# Antibody Fv variants against the sulfur carrier protein ThiS

Target, ThiS from the PVC group: MTRKGMDEMKLTVNGEEHDHQGDGSIDALLEELGAKKEHTALMLNGTVIPSEDWNATTLKENDEIEMLVFVGGG

Starting Fv: VH: QVQLVQSGAEVKKPGSSVKVSCKASGYTFTDSDIHWVRQAPGQGLEWMGIIDASDGEAYYNQRFKGRVTITADESTSTAYMELSSLRSEDTAVYYCARWSMETISLDYWGQGTLVTVSS VL: DIVMTQTPLSLSVTPGQPASISCRSSQSIPEQVFMILLHWYLQKPGQSPQLLIYKASNRFSGVPDRFSGSGSGTDFTLKISRVEAEDVGVYYCMQTISAPYTFGQGTKLEIK

Co-folded model of the target and the binder:
């Protein structure tokens, strides 16, 4: 199946399909979801990714993300 | 060396309001939320709400239904909790505490502020 | 609201002996993002609460290794392997999975 450029990426977020429109960074994903980065805990493909490692992480097609977004956390 | 220092004890009459301050030091104030928790004499802990110091948004335990207002002043690194329409059952020690995304809990607490409501 | 129920409410322990405190939640506190958002606090007489155990089983900085936490689902336990005089106070469990965040009613530990 030929992707039309690199326009979007299919992810699973908390068990539901998400079409990611950004550059494949965790920051871009959080912006799409309306989640504050400082209120979010995230696991990628069964591995917890600490926030200091998010900049070094690139998402790929069919990645599975589990995340919690807390009230508050600043 | 995270420290939260609260304002002093207060004696109030029913129907009045109280505003408790919580000055933070030892960390960047806007990086962490401040939560407010109270404890009536001889009783347990009751979560009141939070202030997100980065954007000034507050979230409240519905139990207090419009009687509590939580605010923050970035310029002084100080959070405030105001409780209005005071009743005798609001007599309690009021704590501020810092939210930690490392522990997902309240890691550092202020010394507490006793508010006594009596006629 | 998630109700947290502690047992016993009061505990009197001979120094050097173990202690165990139970916390039960009215709703499951599942493991999410490898975290179980159930925590334990100690409030020593005349002091503010202090974080003791976070995420069910992790000791906070400076907490002696005689303290341990365990549990999952609705049932959680704090254990003190050998009680010392400095351990006197009221122990609270707390959940942070769902607002409003709630505490157990407390367990008072005294030295016999």
């Amino acid at each position: 199946m030929t992707r039309k450029g690199m326009d979007e990426m299919k992810l699973t977020v908390n068990g539901e399909e998400h079409d990611h429109q950004g550059d494949g960074s965790i920051d871009a994903l959080l912006e799409e979801l309306g989640a504050k980065k400082e209120h979010t805990a995230l696991m990628l493909n069964g591995t917890v990714i600490p926030s200091e490692d998010w900049n070094a992480t690139t998402l790929k097609e069919n990645d599975e993300i589990e995340m919690l977004v807390f009230v508050g956390g600043g | 060396q995270v420290q939260l220092v609260q304002s002093g004890a207060e004696v109030k009459k029913p129907g009045s309001s109280v505003k408790v301050s919580c000055k933070a030091s030892g960390y960047t104030f806007t990086d962490s939320d401040i939560h407010w928790v109270r404890q009536a004499p001889g009783q347990g802990l009751e979560w009141m709400g939070i202030i997100d110091a980065s954007d000034g948004e507050a979230y409240y335990n519905q139990r207090f239904k419009g009687r509590v207002t939580i605010t923050a002043d970035e310029s002084t690194s100080t959070a405030y909790m105001e409780l209005s329409s005071l009743r005798s059952e609001d007599t309690a020690v009021y704590y501020c505490a810092r939210w930690s995304m490392e522990t997902i809990s309240l890691d550092y607490w202020g010394q507490g502020t006793l508010v006594t409501v009596s006629s | 609201d998630i109700v947290m129920t502690q047992t016993p409410l009061s505990l009197s322990v001979t120094p050097g002996q173990p202690a165990s405190i139970s916390c039960r939640s009215s709703q499951s506190i599942p493991e999410q993002v490898f975290m179980i958002l159930l925590h334990w606090y100690l409030q020593k007489p005349g002091q503010s609460p202090q974080l003791l155990i976070y995420k069910a089983s992790n000791r906070f900085s400076g907490v002696p290794d005689r303290f341990s936490g365990s549990g999952s689902g609705t049932d959680f336990t704090l254990k003190i392997s050998r009680v010392e005089a400095e351990d006197v106070g009221v122990y609270y469990c707390m959940q942070t999975i769902s607002a409003p965040y709630t505490f157990g009613q407390g367990t008072k530990l005294e030295i016999k």

The site on ThiS comprises strand residues T40 to M43 and E66 to L68, with loop residues including K36, E38, H39, G46, V48 and F70 to G72. Binder residues always carry VH or VL, and residues without a chain label belong to ThiS. Numbering is sequential along each chain and follows no antibody scheme.

All structures and binding effects here are computed, not measured. Each candidate is compared with the template, the best design so far, and its mutations carry forward only if it becomes the new template.

## VH S32->R and VL Y101->L

VH S32 in CDR-H1 has no stable contact, while VL Y101 in CDR-L3 grazes F70 and V71. For this pair, the predicted consequence is weaker binding. The candidate cannot be placed reliably on ThiS, so contacts offer no explanation.

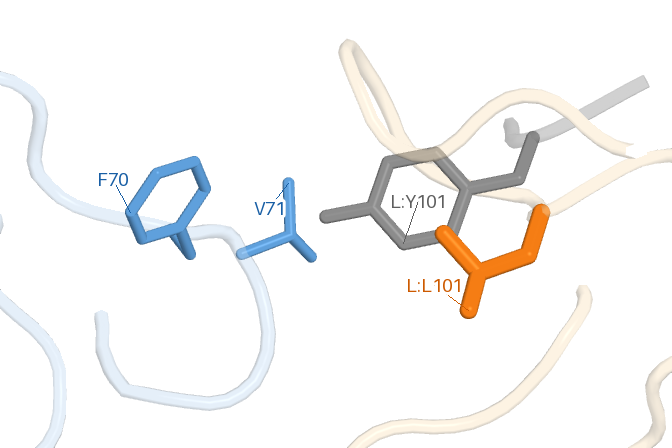
VL Y101->L near F70 and V71, with the old side chain gray, the new one orange and target residues blue. The close-ups each come from a single predicted structure, whose polar contacts are dashed; only those that persist from model to model count as bonds in the text.

## VL Q32->I and VL F34->G

In CDR-L1, VL Q32 rests on L68, and VL F34 on M43 and V48. Together the mutations are predicted to favor complex formation, and the candidate becomes the template.

VL I32 reaches both E66 and L68, while VL G34 only brushes M43. VL V33 gains a backbone hydrogen bond to E66, VL I97 meets L68, and VL Y101 settles against V71. The loop may now sit better along the target strand, though neither mutation can be credited alone.

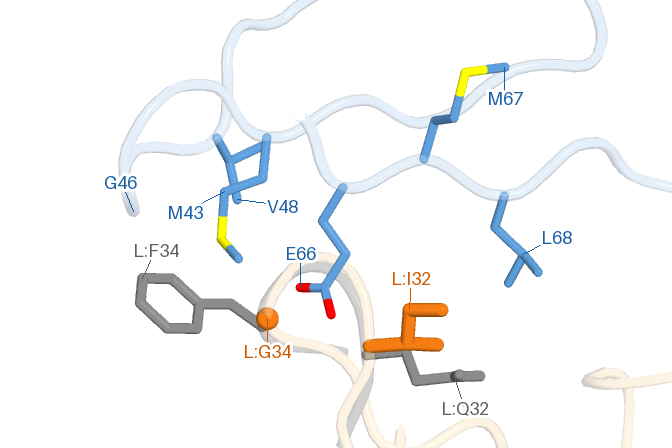
VL Q32->I and VL F34->G with M43, V48, E66 and L68.

## VH Y59->F and VL I97->N

VH Y59 in CDR-H2 lies against V71 and G72, and VL I97 in CDR-L3 against L68. Given these mutations, the Fv is expected to bind ThiS less well. VH F59 keeps only V71, and VL N97 hardly reaches L68. A polar amide is probably a poor partner for that leucine, and the missing tyrosine hydroxyl may also matter.

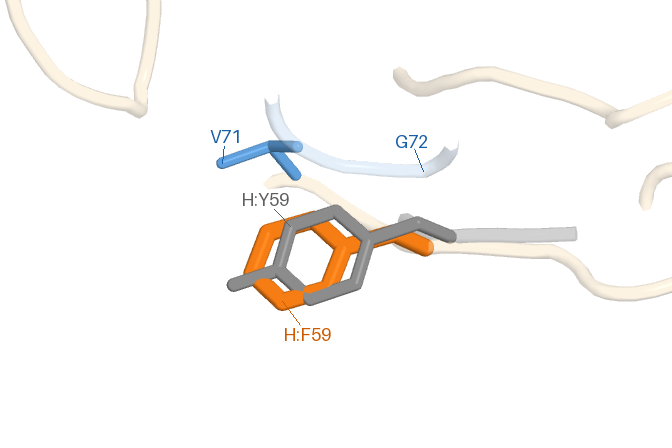
VH Y59->F beside V71 and G72.

## VH E57->L and VL V33->I

VH E57 in CDR-H2 forms a salt bridge with K36. VL V33 nestles among A41, L42, M43, E66 and M67. The modelled effect of changing both is that binding worsens.

The salt bridge disappears. VL I33 adds L68 but loses the backbone bond to E66, and the packing of VL I97 on L68 and VL Y101 on V71 lapses. The extra carbon may push the loop out of position.

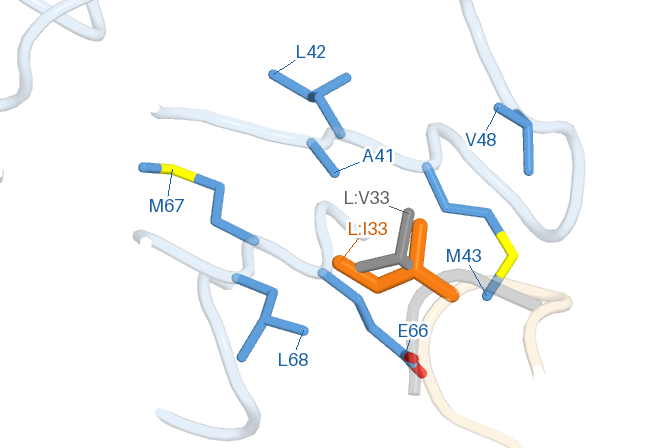
VL V33->I among A41 to M43 and E66 to L68.

## VH M101->L and VH I104->L

Both CDR-H3 residues contact F70, and VH M101 also touches H39. The pair is predicted to disfavor complex formation strongly. No dependable pose emerges to show why. Since both mutations preserve hydrophobicity, side-chain shape may matter at one or both positions.

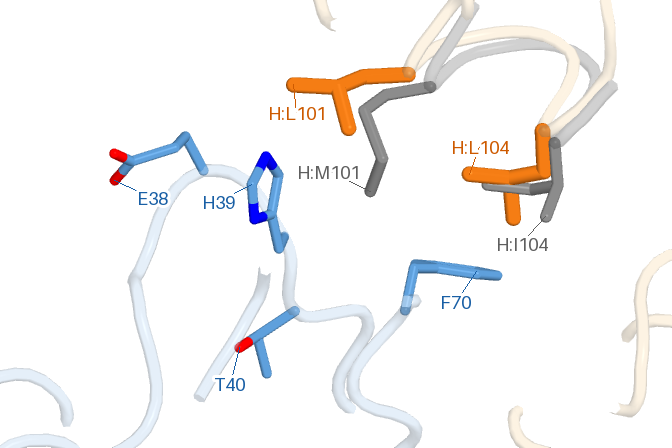
VH M101->L and VH I104->L near H39, T40 and F70.

## VL Y101->L

In this template, VL Y101 lies against V71 and hydrogen-bonds to its backbone. With leucine here, the Fv is predicted to bind more weakly. VL L101 makes no lasting contact, VL V33 loses its bond to E66, and VL I97 leaves L68. Tyrosine's reach and hydroxyl appear to help anchor the light chain.

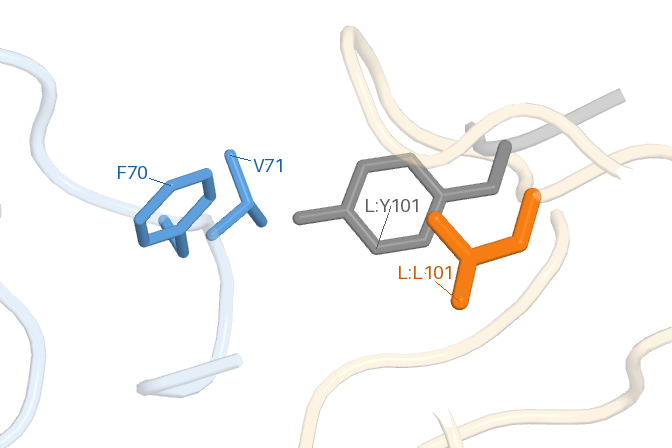
VL Y101->L beside F70 and V71.

## VH I50->L and VH D52->E

In CDR-H2, VH I50 touches V71, while VH D52 pairs with K36, rests on H39 and sits near the like charge of E38. The computed result of these mutations is poorer binding. Yet both new residues add contact with G72, and VH E52 keeps the salt bridge and gains a hydrogen bond to H39. The contacts do not explain the decline.

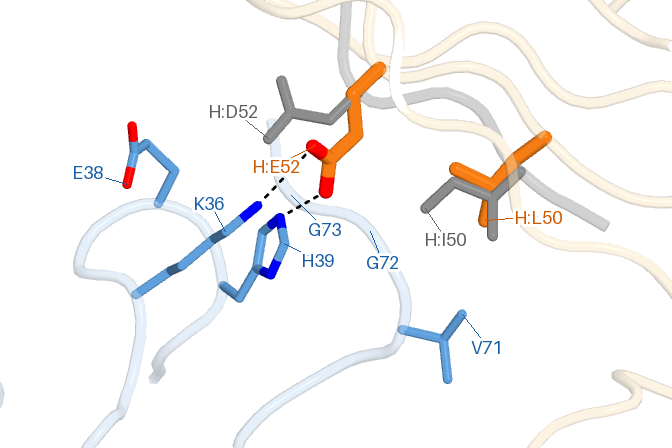
VH I50->L and VH D52->E with K36, H39, V71 and G72.

## VH M101->L and VL V33->D

VH M101 contacts H39 and F70, and VL V33 sits against both target strands. This combination is expected to hinder complex formation severely. There is no trustworthy pose to inspect. Burying a carboxylate among largely nonpolar residues is plausibly costly, but VH M101->L also occurs in an earlier steep decline and may contribute.

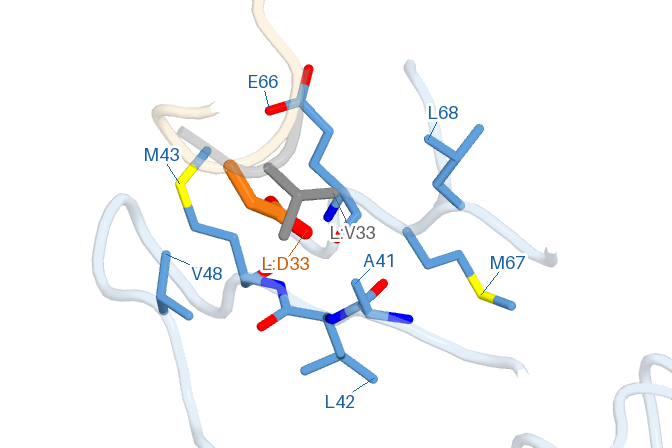
VL V33->D, laid onto the template's pose, with A41 to M43 and E66 to L68.

## VH S54->I and VL Y101->N

VH S54 in CDR-H2 skims E38, and VL Y101 holds V71 through packing and a hydrogen bond. An Fv carrying both mutations is expected to bind worse. VH I54 now leans on E38, but VL N101 has no stable contact and VH I50 loses V71. Asparagine, like leucine, seems too short to stand in for the tyrosine.

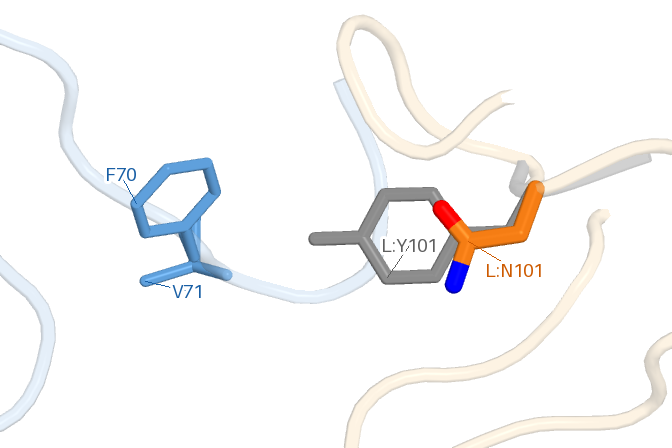
VL Y101->N near F70 and V71.

## VH E57->R and VL I32->L

VH E57 pairs with K36, and VL I32 touches E66 and L68. Here the predicted consequence is a loss of affinity. VH R57 finds no steady partner, VL L32 retains only L68, and VL I97 loses its contact with L68. Replacing an acid with a base near a lysine is probably unfavorable, although the two mutations are not separated.

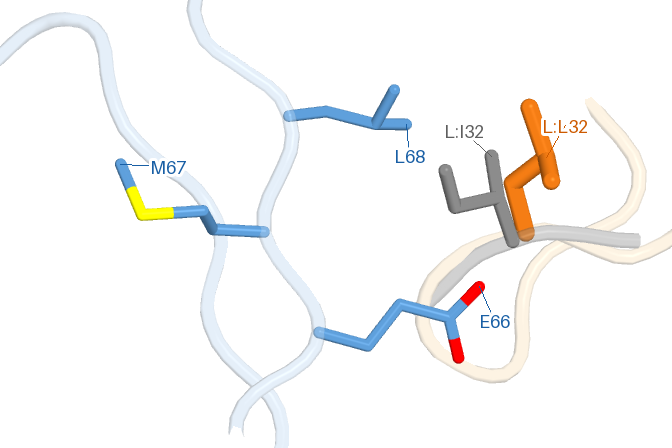
VL I32->L beside E66, M67 and L68.

## VL I32->R

VL I32 offers only a nonpolar surface to E66 and L68. Arginine here is predicted to favor complex formation by a wide margin, and this candidate becomes the template.

VL R32 keeps the L68 contact while adding a salt bridge to E66 and a hydrogen bond to the M67 backbone. As the only mutation, it accounts for the gain. Its aliphatic stem presumably suits the leucine, while its charged tip serves the polar groups alongside.

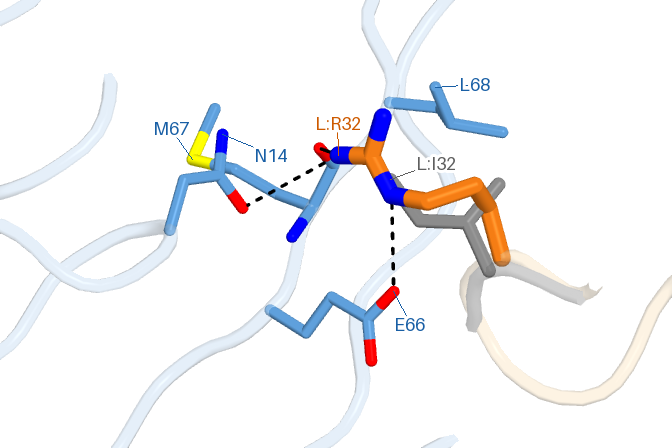
VL I32->R with N14, E66, M67 and L68.

## VH D33->G and VH M101->P

VH D33 in CDR-H1 touches and hydrogen-bonds to H39, while VH M101 spans H39, T40 and F70. Given this pair, the Fv is predicted to bind far worse.

The binding pose moves. VH P101 has no stable contact, and VH G33 only grazes G73 and G74. VH W99 reaches G73, and VH D52 trades packing on H39 for a hydrogen bond. Losing two partners of H39 probably unseats the heavy chain, and glycine and proline may also alter the loop backbones.

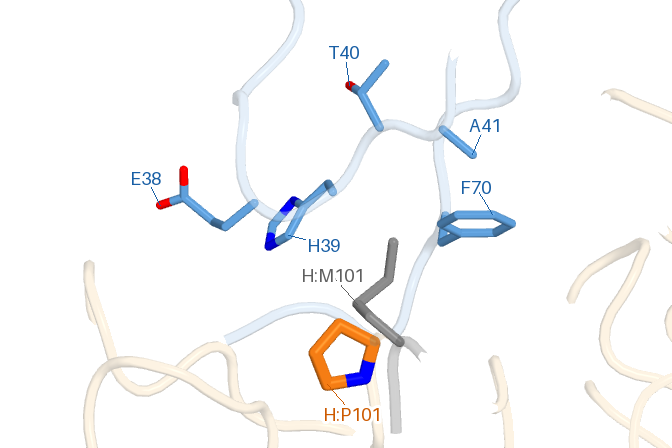
VH M101->P near H39, T40 and F70.

## VL V33->L

VL V33 contacts A41 to M43 and E66 to L68, with its backbone bond to E66. The modelled effect of leucine is weaker binding. VL L33 touches the same residues but lacks that hydrogen bond. Isoleucine loses it too, suggesting that a side chain larger than valine holds the backbones apart.

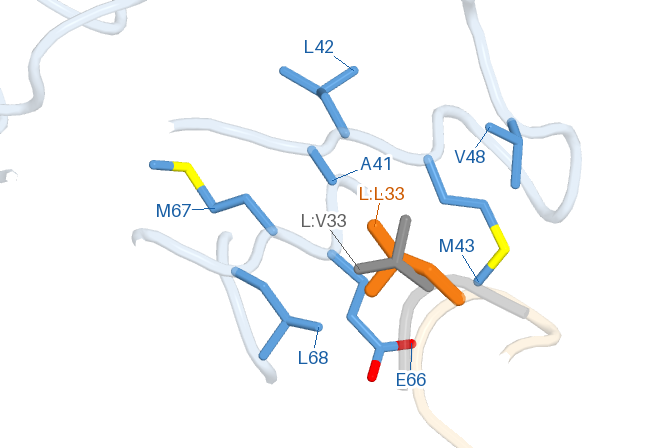
VL V33->L among A41 to M43, V48 and E66 to L68.

## VL R32->I and VL I97->L

VL R32 engages E66, the M67 backbone and L68, which VL I97 also touches. These mutations are expected to disfavor complex formation greatly. VL I32 keeps only L68, and VL L97 makes no persistent contact. Given the earlier single mutation at VL position 32, losing arginine's polar bonds probably explains much of the drop.

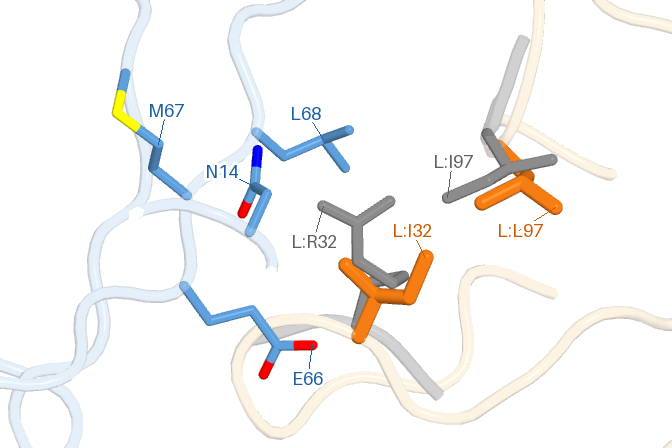
VL R32->I and VL I97->L with E66, M67 and L68.

## VH I104->T and VL G34->R

VH I104 rests on F70, and VL G34 scarcely reaches M43. With both mutations, the Fv is predicted to bind better, and the candidate becomes the template.

VH T104 still contacts F70. VL R34 lies across M43 and V48 and hydrogen-bonds to the G46 backbone. VL M35 gains F70, while VL V33 gives up L68. Arginine may help by restoring the original phenylalanine's contacts with a more flexible side chain and a polar anchor, but its contribution is not isolated.

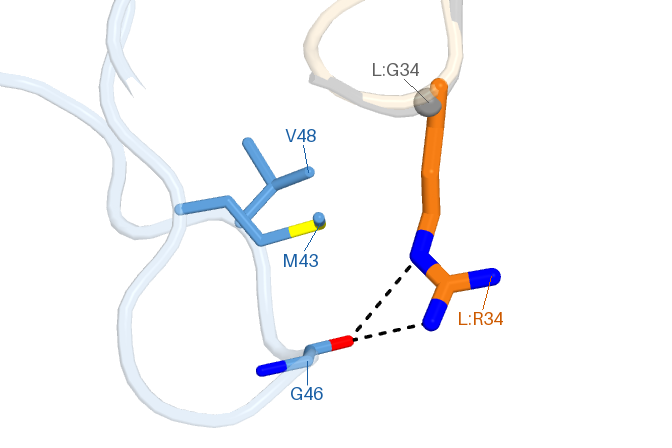
VL G34->R beside M43, G46 and V48.

## VH I50->V and VH W99->Y

VH I50 touches V71, and VH W99 in CDR-H3 lies against F70. The computed consequence is much weaker binding. VH Y99 retains F70, but VH V50 only brushes V71 and G72, and VL Y101 loses its hydrogen bond to V71. Two smaller side chains probably leave this hydrophobic patch loosely enclosed.

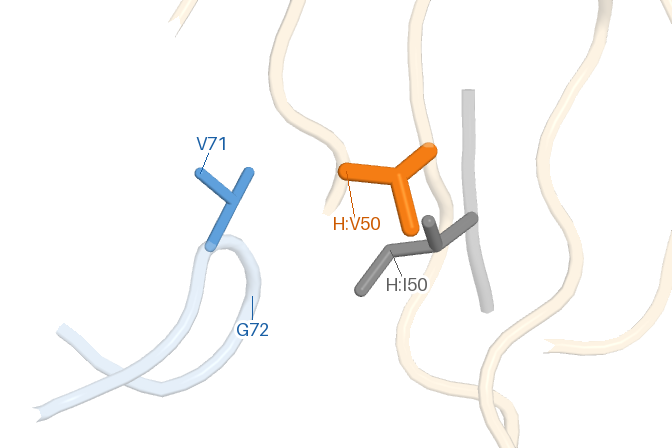
VH I50->V near V71 and G72.

## VH D55->Y and VH E57->Y

Both CDR-H2 acids form salt bridges with K36. Exchanging them for tyrosines is predicted to work against complex formation. VH Y55 rests on K36 and VH Y57 grazes it, while VH D52 also loses its salt bridge and framework residue VH W47 leaves V71. Aromatic contact appears to be a poor substitute for charge pairing here.

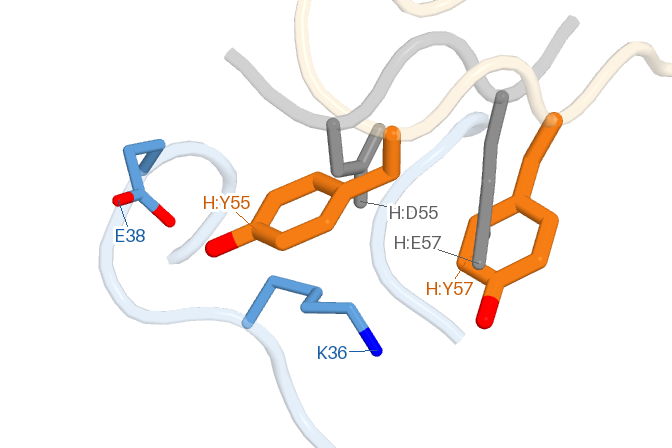
VH D55->Y and VH E57->Y with K36 and E38.

## The resulting design: VH I104->T, VL Q32->R and VL F34->R

The best design overall carries these three changes from the start. It is predicted to bind far better than the starting Fv, with a confidently modelled interface.

Final Fv: VH: QVQLVQSGAEVKKPGSSVKVSCKASGYTFTDSDIHWVRQAPGQGLEWMGIIDASDGEAYYNQRFKGRVTITADESTSTAYMELSSLRSEDTAVYYCARWSMETTSLDYWGQGTLVTVSS VL: DIVMTQTPLSLSVTPGQPASISCRSSQSIPERVRMILLHWYLQKPGQSPQLLIYKASNRFSGVPDRFSGSGSGTDFTLKISRVEAEDVGVYYCMQTISAPYTFGQGTKLEIK

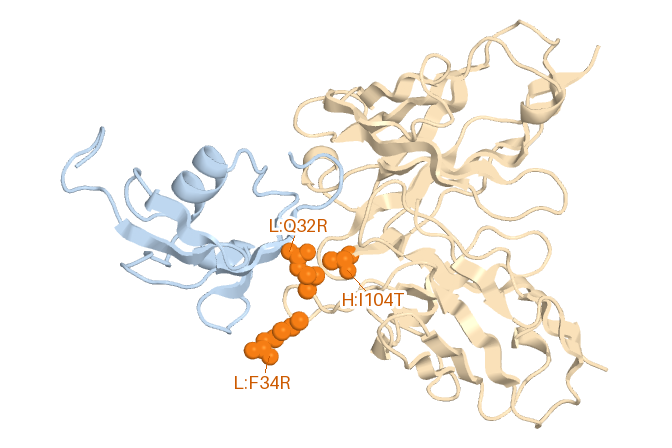
The whole final complex, with ThiS pale blue, the Fv pale orange and side chains that differ from the start as orange spheres.

## What ThiS wants from a binder

Along the strands, the predictions favor a CDR-L1 that combines packing with hydrogen bonds to the target backbone. Arginine at VL 32, facing E66 and M67, has the clearest support. Valine is preferred at VL 33. Arginine at VL 34, reaching G46, is favored in combination with threonine at VH 104.

Around F70 and V71, they favor a close hydrophobic fit from VH I50, VH Y59, VH W99, VH M101 and VL Y101, with VL I97 on nearby L68. Acids suit the remaining edge: VH D52, VH D55 and VH E57 around K36, and VH D33 at H39.

The predictions argue against enlarging VL V33 or shortening VL Y101. On evidence from paired mutations only, they also discourage putting a charge at VL 33, removing the acids near K36, replacing VH M101 or shrinking VH I50 and VH W99. Even conservative hydrophobic swaps tend to lower predicted binding, and added contacts alone do not ensure a gain.